Biochemist: The target's only phenylalanine sits on a helix, beside a tyrosine and among many charged residues. The protein is a DUF465 domain-containing protein from Acinetobacter, possibly just one domain of it, and the binder is an antibody Fv.

Target: MIEQNQDNLGDLNKQILLAKQQVDHWGTVSTRGKTPEEAAQIDEQFYLANSNLKKLKKRRQDLVSKLNAKTSLPT

Starting Fv: VH: EVKLEESGGGLVQPGGSMKLSCVASGFTISDRYMNWVRQSPEKGLDWVAEIRNKTDNYVTHYAESVKGRFTISRDDSKNSVYLQMNNLRPEDTGIYYCTPPSSFLPYWGQGTLVTVSA VL: DVVMTQTPLSLPVSLGDQASISCRSSQSIEADSGYNLLHWFLQKPGQSPKLLIYKASNLYSGVPERFSGSGSGTDFTLKISRVEAEDLGVYFCSQSEHSPLTFGGGTKLEIK

The predicted pose of the binder on its target:
């Protein structure tokens, strides 16, 4: 059975909420008074969190498109 | 210390080839996309190529002006990025920087100068 | 590609003046997260660019507080409250929200 049909909009919305919390966490950490190495770590964590949120929102967009396409079945 | 160190540039004739290297230290590149960006007096800063991370299957993208001639690659075990440049043209002349697509592109090295001249 | 347009191209000042530089993007550079991925750099002759402000309004470590950034969406401004000699050079904006990365054409801050 293909696992893609088990992704649902509710579960994906939950994952997006958690991902947004991670982006907000790292996005609000100041680099003032940090060493360059500490600043690089903060940037890395923000980059990973933001990239993950972007991917999850893309997956949500694709799922919504599939659900909307069902109104044009059968083909 | 956080550092990006580009190397491998020099003088080359049109039609020639060259390979650029970039080594990162003070941070890890393996989870990041990495880019080459070049700077010339005539065109300013322009993007050349991107290589994505392992999670995105190391997918590459190129500026139209270099597509088919340049190849970006990476070696995460050496924290390094490379740019193989073939069939070089005078308009490829510039200072080449490698950089992550971070929120604060702060990791500009000194760059490596590529001069393509007859 | 997202076009980044800086104005002015040249900004002559006296030391101690306030300076203001604009950067406009051809489409929104606000990420889905709500952060504006717009960054400001200073490049002095013979040097590589150095980061001043990231994500529109955040001062990078070691940057004097006389620098500030503002704006959202497509309209961004860098301000220097009192220009000092060390501030002279070319200022660039860049965006990292859309592929490919794109850069403004630069604004030269110079003495009258």
């Amino acid at each position: 059975m293909i696992e893609q049909n088990q992704d649902n909009l509710g579960d994906l919305n939950k994952q997006i909420l958690l991902a947004k919390q991670q982006v907000d966490h790292w996005g609000t950490v100041s680099t003032r008074g940090k060493t360059p190495e500490e600043a690089a770590q903060i940037d890395e964590q923000f980059y990973l969190a933001n990239s993950n949120l972007k991917k999850l929102k893309k997956r949500r967009q694709d799922l919504v498109s599939k659900l909307n396409a069902k109104t044009s079945l059968p083909t | 210390e956080v550092k990006l160190e580009e190397s491998g540039g020099g003088l080359v004739q049109p039609g020639g080839s060259m390979k650029l290297s970039c080594v990162a230290s003070g941070f890890t590149i393996s989870d990041r996309y990495m880019n080459w960006v070049r700077q010339s007096p005539e065109k300013g800063l322009d993007w050349v190529a991107e290589i994505r991370n392992k999670t995105d299957n190391y997918v590459t993208h190129y500026a139209e002006s270099v597509k088919g001639r340049f190849t970006i690659s990476r070696d995460d075990s050496k924290n390094s990025v490379y740019l193989q440049m073939n069939n070089l043209r005078p308009e490829d002349t510039g200072i080449y920087y490698c950089t992550p697509p971070s929120s604060f592109l702060p990791y500009w090295g000194q760059g490596t100068l590529v001069t393509v001249s007859a | 590609d997202v076009v980044m347009t800086q104005t002015p191209l040249s900004l002559p000042v006296s030391l101690g003046d306030q300076a203001s530089i604009s950067c406009r993007s051809s489409q929104s550079i606000e990420a889905d997260s709500g952060y504006n991925l717009l960054h400001w750099f200073l490049q002095k002759p013979g040097q590589s660019p150095k980061l001043l402000i990231y994500k529109a309004s955040n001062l990078y470590s070691g940057v004097p507080e006389r620098f500030s950034g503002s704006g959202s969406g497509t309209d961004f401004t860098l301000k220097i409250s009192r220009v000092e000699a060390e501030d002279l050079g070319v200022y660039f904006c860049s965006q990292s929200e859309h592929s490919p990365l794109t850069f403004g054409g630069g604004t030269k801050l110079e003495i009258k």

How should I read the positions and results?

Structural biologist: All structures and binding outcomes here are computed, not measured. H: and L: mark the antibody's heavy and light chains, each numbered sequentially, and target residues have no prefix. Each round is compared with the parent sequence, the best design so far.

Biochemist: Rate H:R52K/L:S33D as positive, negative or null for affinity.

Structural biologist: Negative, by prediction. In the parent, H:R52 of CDR-H2 has no steady target contact, while L:S33 of CDR-L1 rests against V23. The variant cannot be placed reliably. A carboxylate may be unwelcome beside that valine and the acidic D24, though either mutation could be responsible.

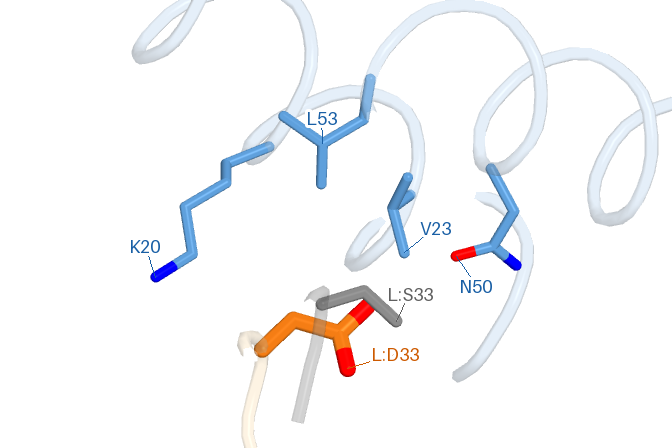
L:S33D near target K20, V23, N50 and L53, with the old side chain gray, the new one orange and target residues blue. Here and below, any dashes link polar atoms that lie close in one sampled model; the text counts only contacts that most of the models share.

Biochemist: Would ordering L:Y35I/L:L37M give me a better binder than I have now?

Structural biologist: No, a worse one is predicted. Both positions are in CDR-L1: L:Y35 lies across V23, G27 and F46, and L:L37 also leans on F46. No dependable pose emerges, but a branched isoleucine and a flexible methionine may cover this nonpolar patch less well.

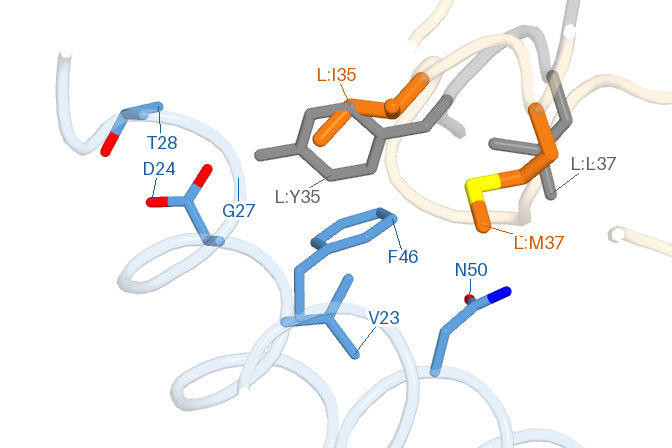
L:Y35I/L:L37M with target V23, G27, F46 and their neighbours.

Biochemist: How would you describe the impact of L:S33Q/L:Y54N on binding?

Structural biologist: Positive, according to the prediction. Where serine reached only V23, L:Q33 lies along K20, V23 and L53 and hydrogen-bonds to D24. Glutamine offers both length and a neutral amide to donate to that acid. In the framework, L:Y54 gives up its packing and hydrogen bond with T31, and the asparagine bonds to D43. H:E1 loses a backbone bond to E37 and H:D31 leaves L48, but the pair goes forward as the new parent sequence.

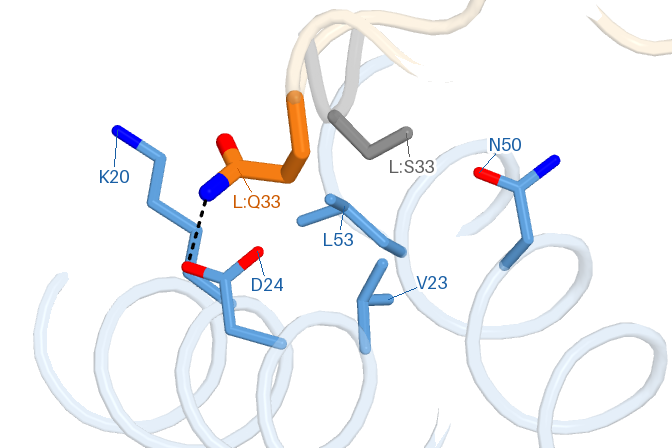
L:S33Q with target K20, V23, D24, N50 and L53.

Biochemist: What is the expected binding outcome of H:P101K/L:N54Y?

Structural biologist: Probably unchanged binding, so the parent stays. H:P101 in CDR-H3 sits against Y47, whereas lysine finds no steady partner. The restored L:Y54 trades the D43 bond for packing and hydrogen bonds with T31. Elsewhere, H:F104 gains T31 and L:K55 bonds to the G27 backbone, while H:R32 loses a salt bridge to E44. Gains and losses may simply cancel.

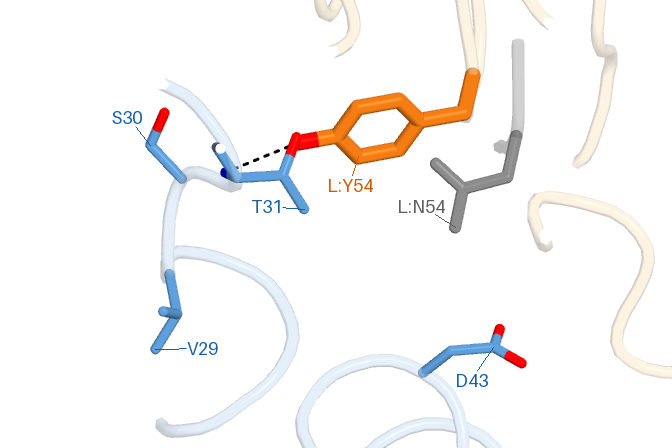
L:N54Y with target V29, S30, T31 and D43.

Biochemist: If L:Y35F/L:Y60D were made, would binding suffer?

Structural biologist: No, it is predicted to hold steady, and the parent is kept. L:F35 lacks the hydroxyl that bonds to D24 in the parent, but retains the packing and adds T28. That suggests the ring matters more than its hydroxyl. In CDR-L2, L:Y60D swaps packing on A39 for a backbone bond to target R32. H:E1 regains E37, and L:N54 loses its D43 bond.

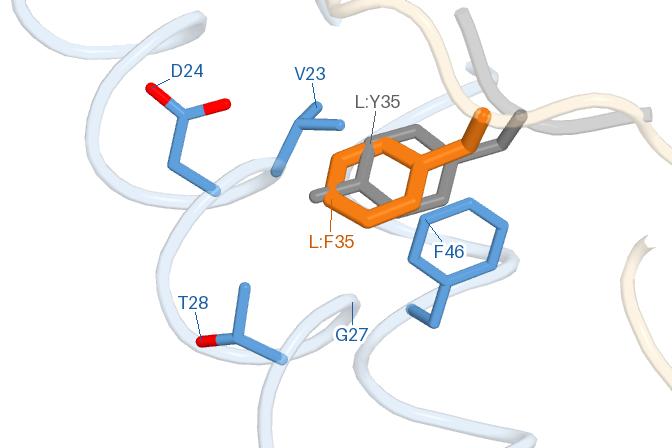
L:Y35F with target V23, D24, G27, T28 and F46.

Biochemist: Does L:K55L/L:N58T impair binding?

Structural biologist: Yes, severely in the prediction. Both are in CDR-L2, where L:K55 lies against F46 and L:N58 only grazes T31. The variant has no trustworthy pose. Lysine can lay its long carbon chain on a ring while keeping its charge near acids such as D43. Leucine may fail to replace that, although its effect isn't separated from the threonine's.

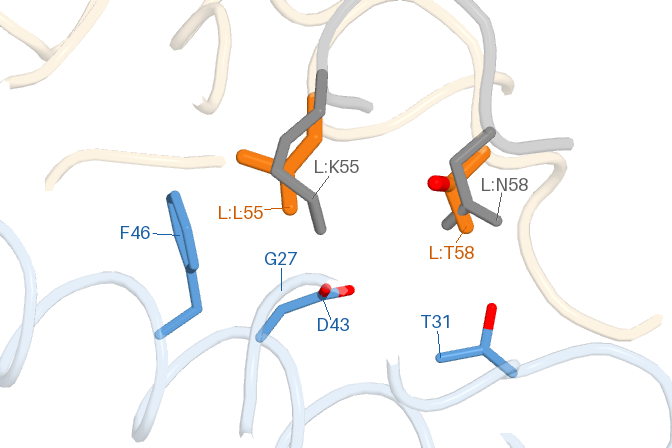
L:K55L/L:N58T laid onto the parent's pose, with target G27, T31, D43 and F46.

Biochemist: Is H:D56R/H:P106A positive, negative or null for affinity?

Structural biologist: Most likely negative, as modelled. H:D56 in CDR-H2 forms a salt bridge with target K55, and H:P106 in CDR-H3 rests on P36. The variant's placement is uncertain, but arginine would face a like charge, and alanine would offer less surface and a looser backbone than proline.

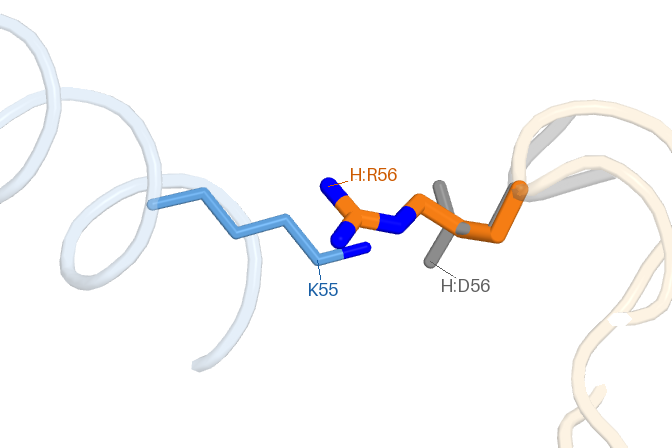
H:D56R laid onto the parent's pose, with target K55.

Biochemist: Would H:F104R/L:Y35R be a better binder to order?

Structural biologist: No, it is expected to be far worse. H:F104 in CDR-H3 packs against D43, and L:Y35 covers the V23 and F46 patch while bonding to D24. Arginines might seem suited to those acids, yet no convincing complex is found. Plausibly, these positions need ring packing more than a complementary charge.

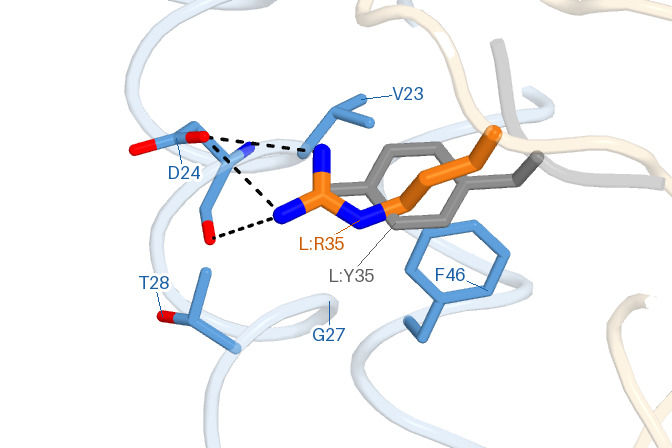
L:Y35R with target V23, D24, G27, T28 and F46.

Biochemist: What impact does H:Y107S/L:A31H have on binding?

Structural biologist: A negative one, by prediction. H:Y107 in CDR-H3 just brushes P36, and L:A31 in CDR-L1 hardly reaches N50. Such light contacts don't explain the loss, and the variant gives no reliable pose to inspect.

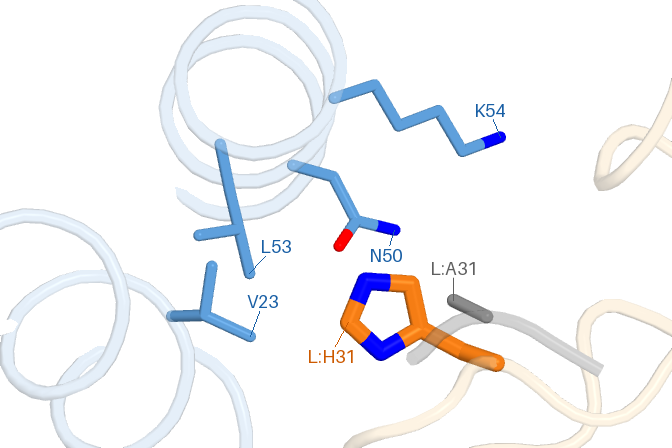
L:A31H with target V23, N50, L53 and K54.

Biochemist: What outcome is expected for H:F104I/L:L37F?

Structural biologist: Probably diminished binding. The parent sets H:F104 against D43 and L:L37 against F46, while the variant's pose is unresolved. Isoleucine keeps the hydrophobicity but loses the flat ring, and a phenylalanine at L:37 may crowd F46. Shape could matter at either position.

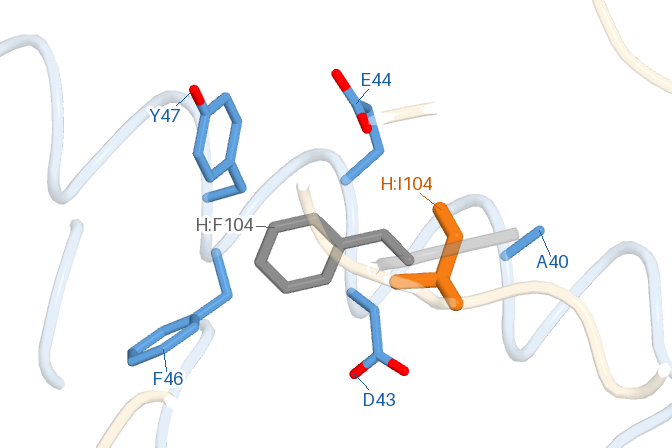
H:F104I with target A40, D43, E44, F46 and Y47.

Biochemist: Would binding suffer with H:P106R/L:N54F?

Structural biologist: Yes, it is predicted to suffer. H:P106 packs against P36 and L:N54 bonds to D43; the replacements can't be located with confidence. Arginine is a poor mimic of a compact proline, and phenylalanine cannot make that side-chain bond. Tyrosine was tolerated at L:54, so ring size alone is an unlikely cause.

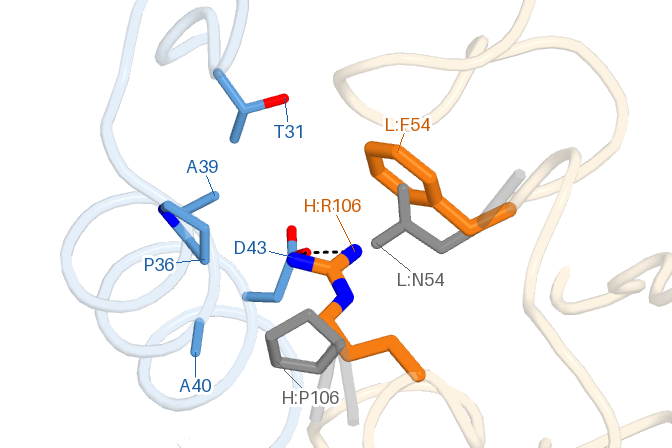
H:P106R/L:N54F with target T31, P36, A39, A40 and D43.

Biochemist: Does H:R32T/H:P101G impair binding?

Structural biologist: No, predicted binding improves greatly, making this the new parent sequence. H:R32 in CDR-H1 had a salt bridge with E44, and H:P101 lay against Y47. Now H:T32 only skims A40 and E44, as H:G101 does A40, D43 and E44. The pose shifts, though: H:F27 meets E37, and H:Y33 packs on E44 and bonds to it through the backbone. Smaller residues may let the heavy-chain loops settle better against the helix. That apparently outweighs also losing the H:D56 bridge to K55, the L:N54 bond to D43 and the H:V2 contact with E37.

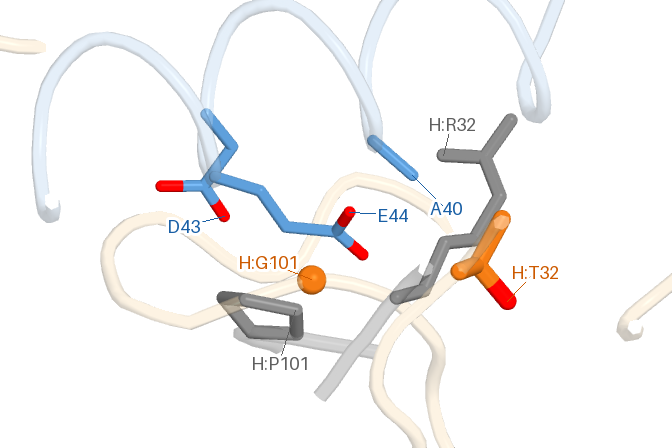
H:R32T/H:P101G, with the old binder laid onto the new pose beside target A40, D43 and E44.

Biochemist: How do you rate H:D31N/H:L105F for affinity?

Structural biologist: Positive, as computed, and both mutations are carried forward. H:D31 in CDR-H1 made only glancing contact with Q41 and E44. H:N31 hydrogen-bonds to E37 and, through its backbone, to Q41. A neutral amide plausibly suits this acidic face better than another acid. In CDR-H3, H:L105 had a backbone bond to D43, which H:F105 merely brushes, while H:T32 now packs on A40 and H:P106 on P36. The credit can't be divided between the mutations.

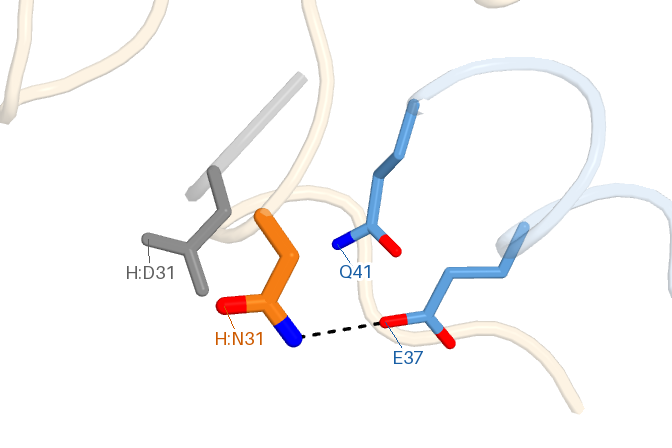
H:D31N with target E37 and Q41.

Biochemist: Would ordering H:T32R/L:Q33F get me a better binder?

Structural biologist: No, the prediction is much worse. H:R32 exchanges threonine's packing on A40 for a salt bridge with E37. L:F33 lies on K20, V23 and D24, but loses L53 and the hydrogen bond to D24. The pose moves, giving H:S102 bonds to E44 and H:S103 contact with Y47, but parting H:V2 from P36 and both H:F27 and H:N31 from E37. The added bulk may disturb the fit by more than a salt bridge repays.

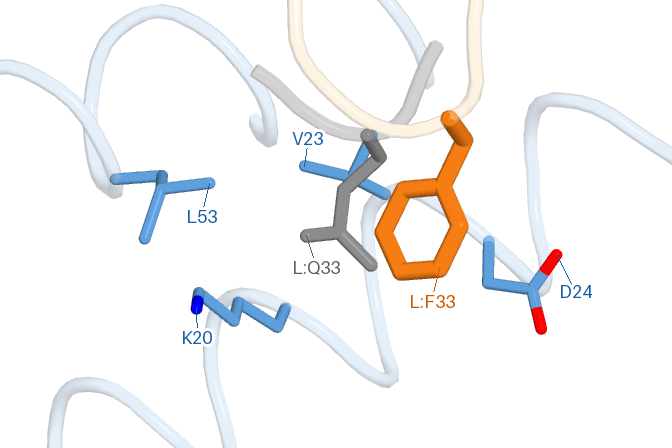
L:Q33F with target K20, V23, D24 and L53.

Biochemist: How would you describe the impact of H:Y33D/H:G101P?

Structural biologist: Strongly negative in the model. H:Y33 in CDR-H1 loses its packing and backbone bond with E44, and the aspartate bonds to Y47 instead. Proline packs on Y47 again, where glycine skimmed A40, D43 and E44. In the shifted pose, H:T32 bonds to E44 and H:D56 recovers K55, but H:V2 loses P36, and H:F27 and H:N31 lose E37. An extra acid near E44, a stiffer CDR-H3 or both may displace the loops.

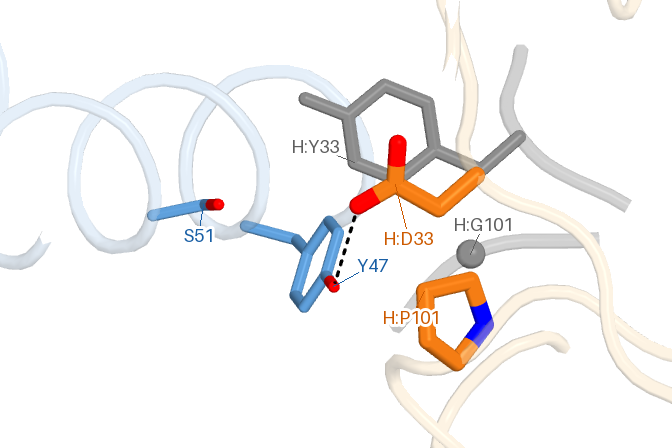
H:Y33D/H:G101P, with the old binder laid onto the new pose beside target Y47 and S51.

Biochemist: Which design comes out best overall?

Structural biologist: The one carrying H:D31N/H:R32T/H:P101G/H:L105F/L:S33Q/L:Y54N. It is predicted to bind far better than the starting Fv, with a confidently modelled interface.

Final Fv: VH: EVKLEESGGGLVQPGGSMKLSCVASGFTISNTYMNWVRQSPEKGLDWVAEIRNKTDNYVTHYAESVKGRFTISRDDSKNSVYLQMNNLRPEDTGIYYCTPGSSFFPYWGQGTLVTVSA VL: DVVMTQTPLSLPVSLGDQASISCRSSQSIEADQGYNLLHWFLQKPGQSPKLLINKASNLYSGVPERFSGSGSGTDFTLKISRVEAEDLGVYFCSQSEHSPLTFGGGTKLEIK

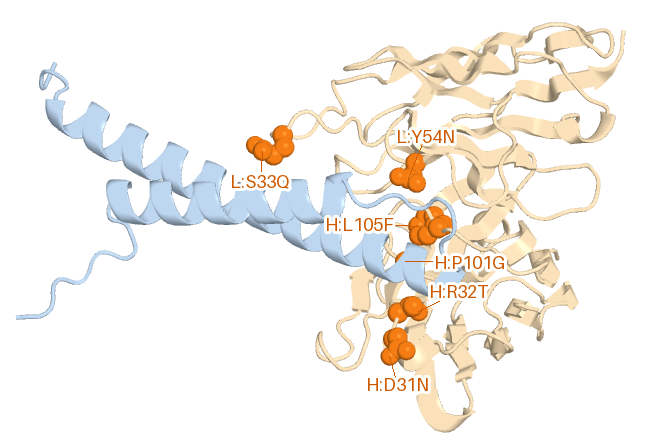
The whole final complex, with the target pale blue, the binder pale orange and side chains that differ from the start shown as orange spheres.

Biochemist: So what does this target want from a binder?

Structural biologist: Along the helix from P36 to E44, the predictions favor a close fit with neutral side chains. That means small residues at H:32 and H:101, an amide at H:31 for E37, rings at H:33 and H:104, and proline at H:106. H:S102, H:S103 and H:F104 hold D43 with backbone hydrogen bonds.

On the V23 and F46 patch, they favor an aromatic ring at L:35, flanked by L:L37 and L:K55, with glutamine at L:33 reaching D24. At the edges, L:D32, L:E97 and L:E65 pair with target K57, K54 and R32 respectively, though these were never varied.

They disfavor combinations that put bulk back at H:32 or H:101, place acids at H:33 or L:33, or swap the interface rings for arginine or isoleucine. Since mutations came in pairs, each single-position preference remains an inference.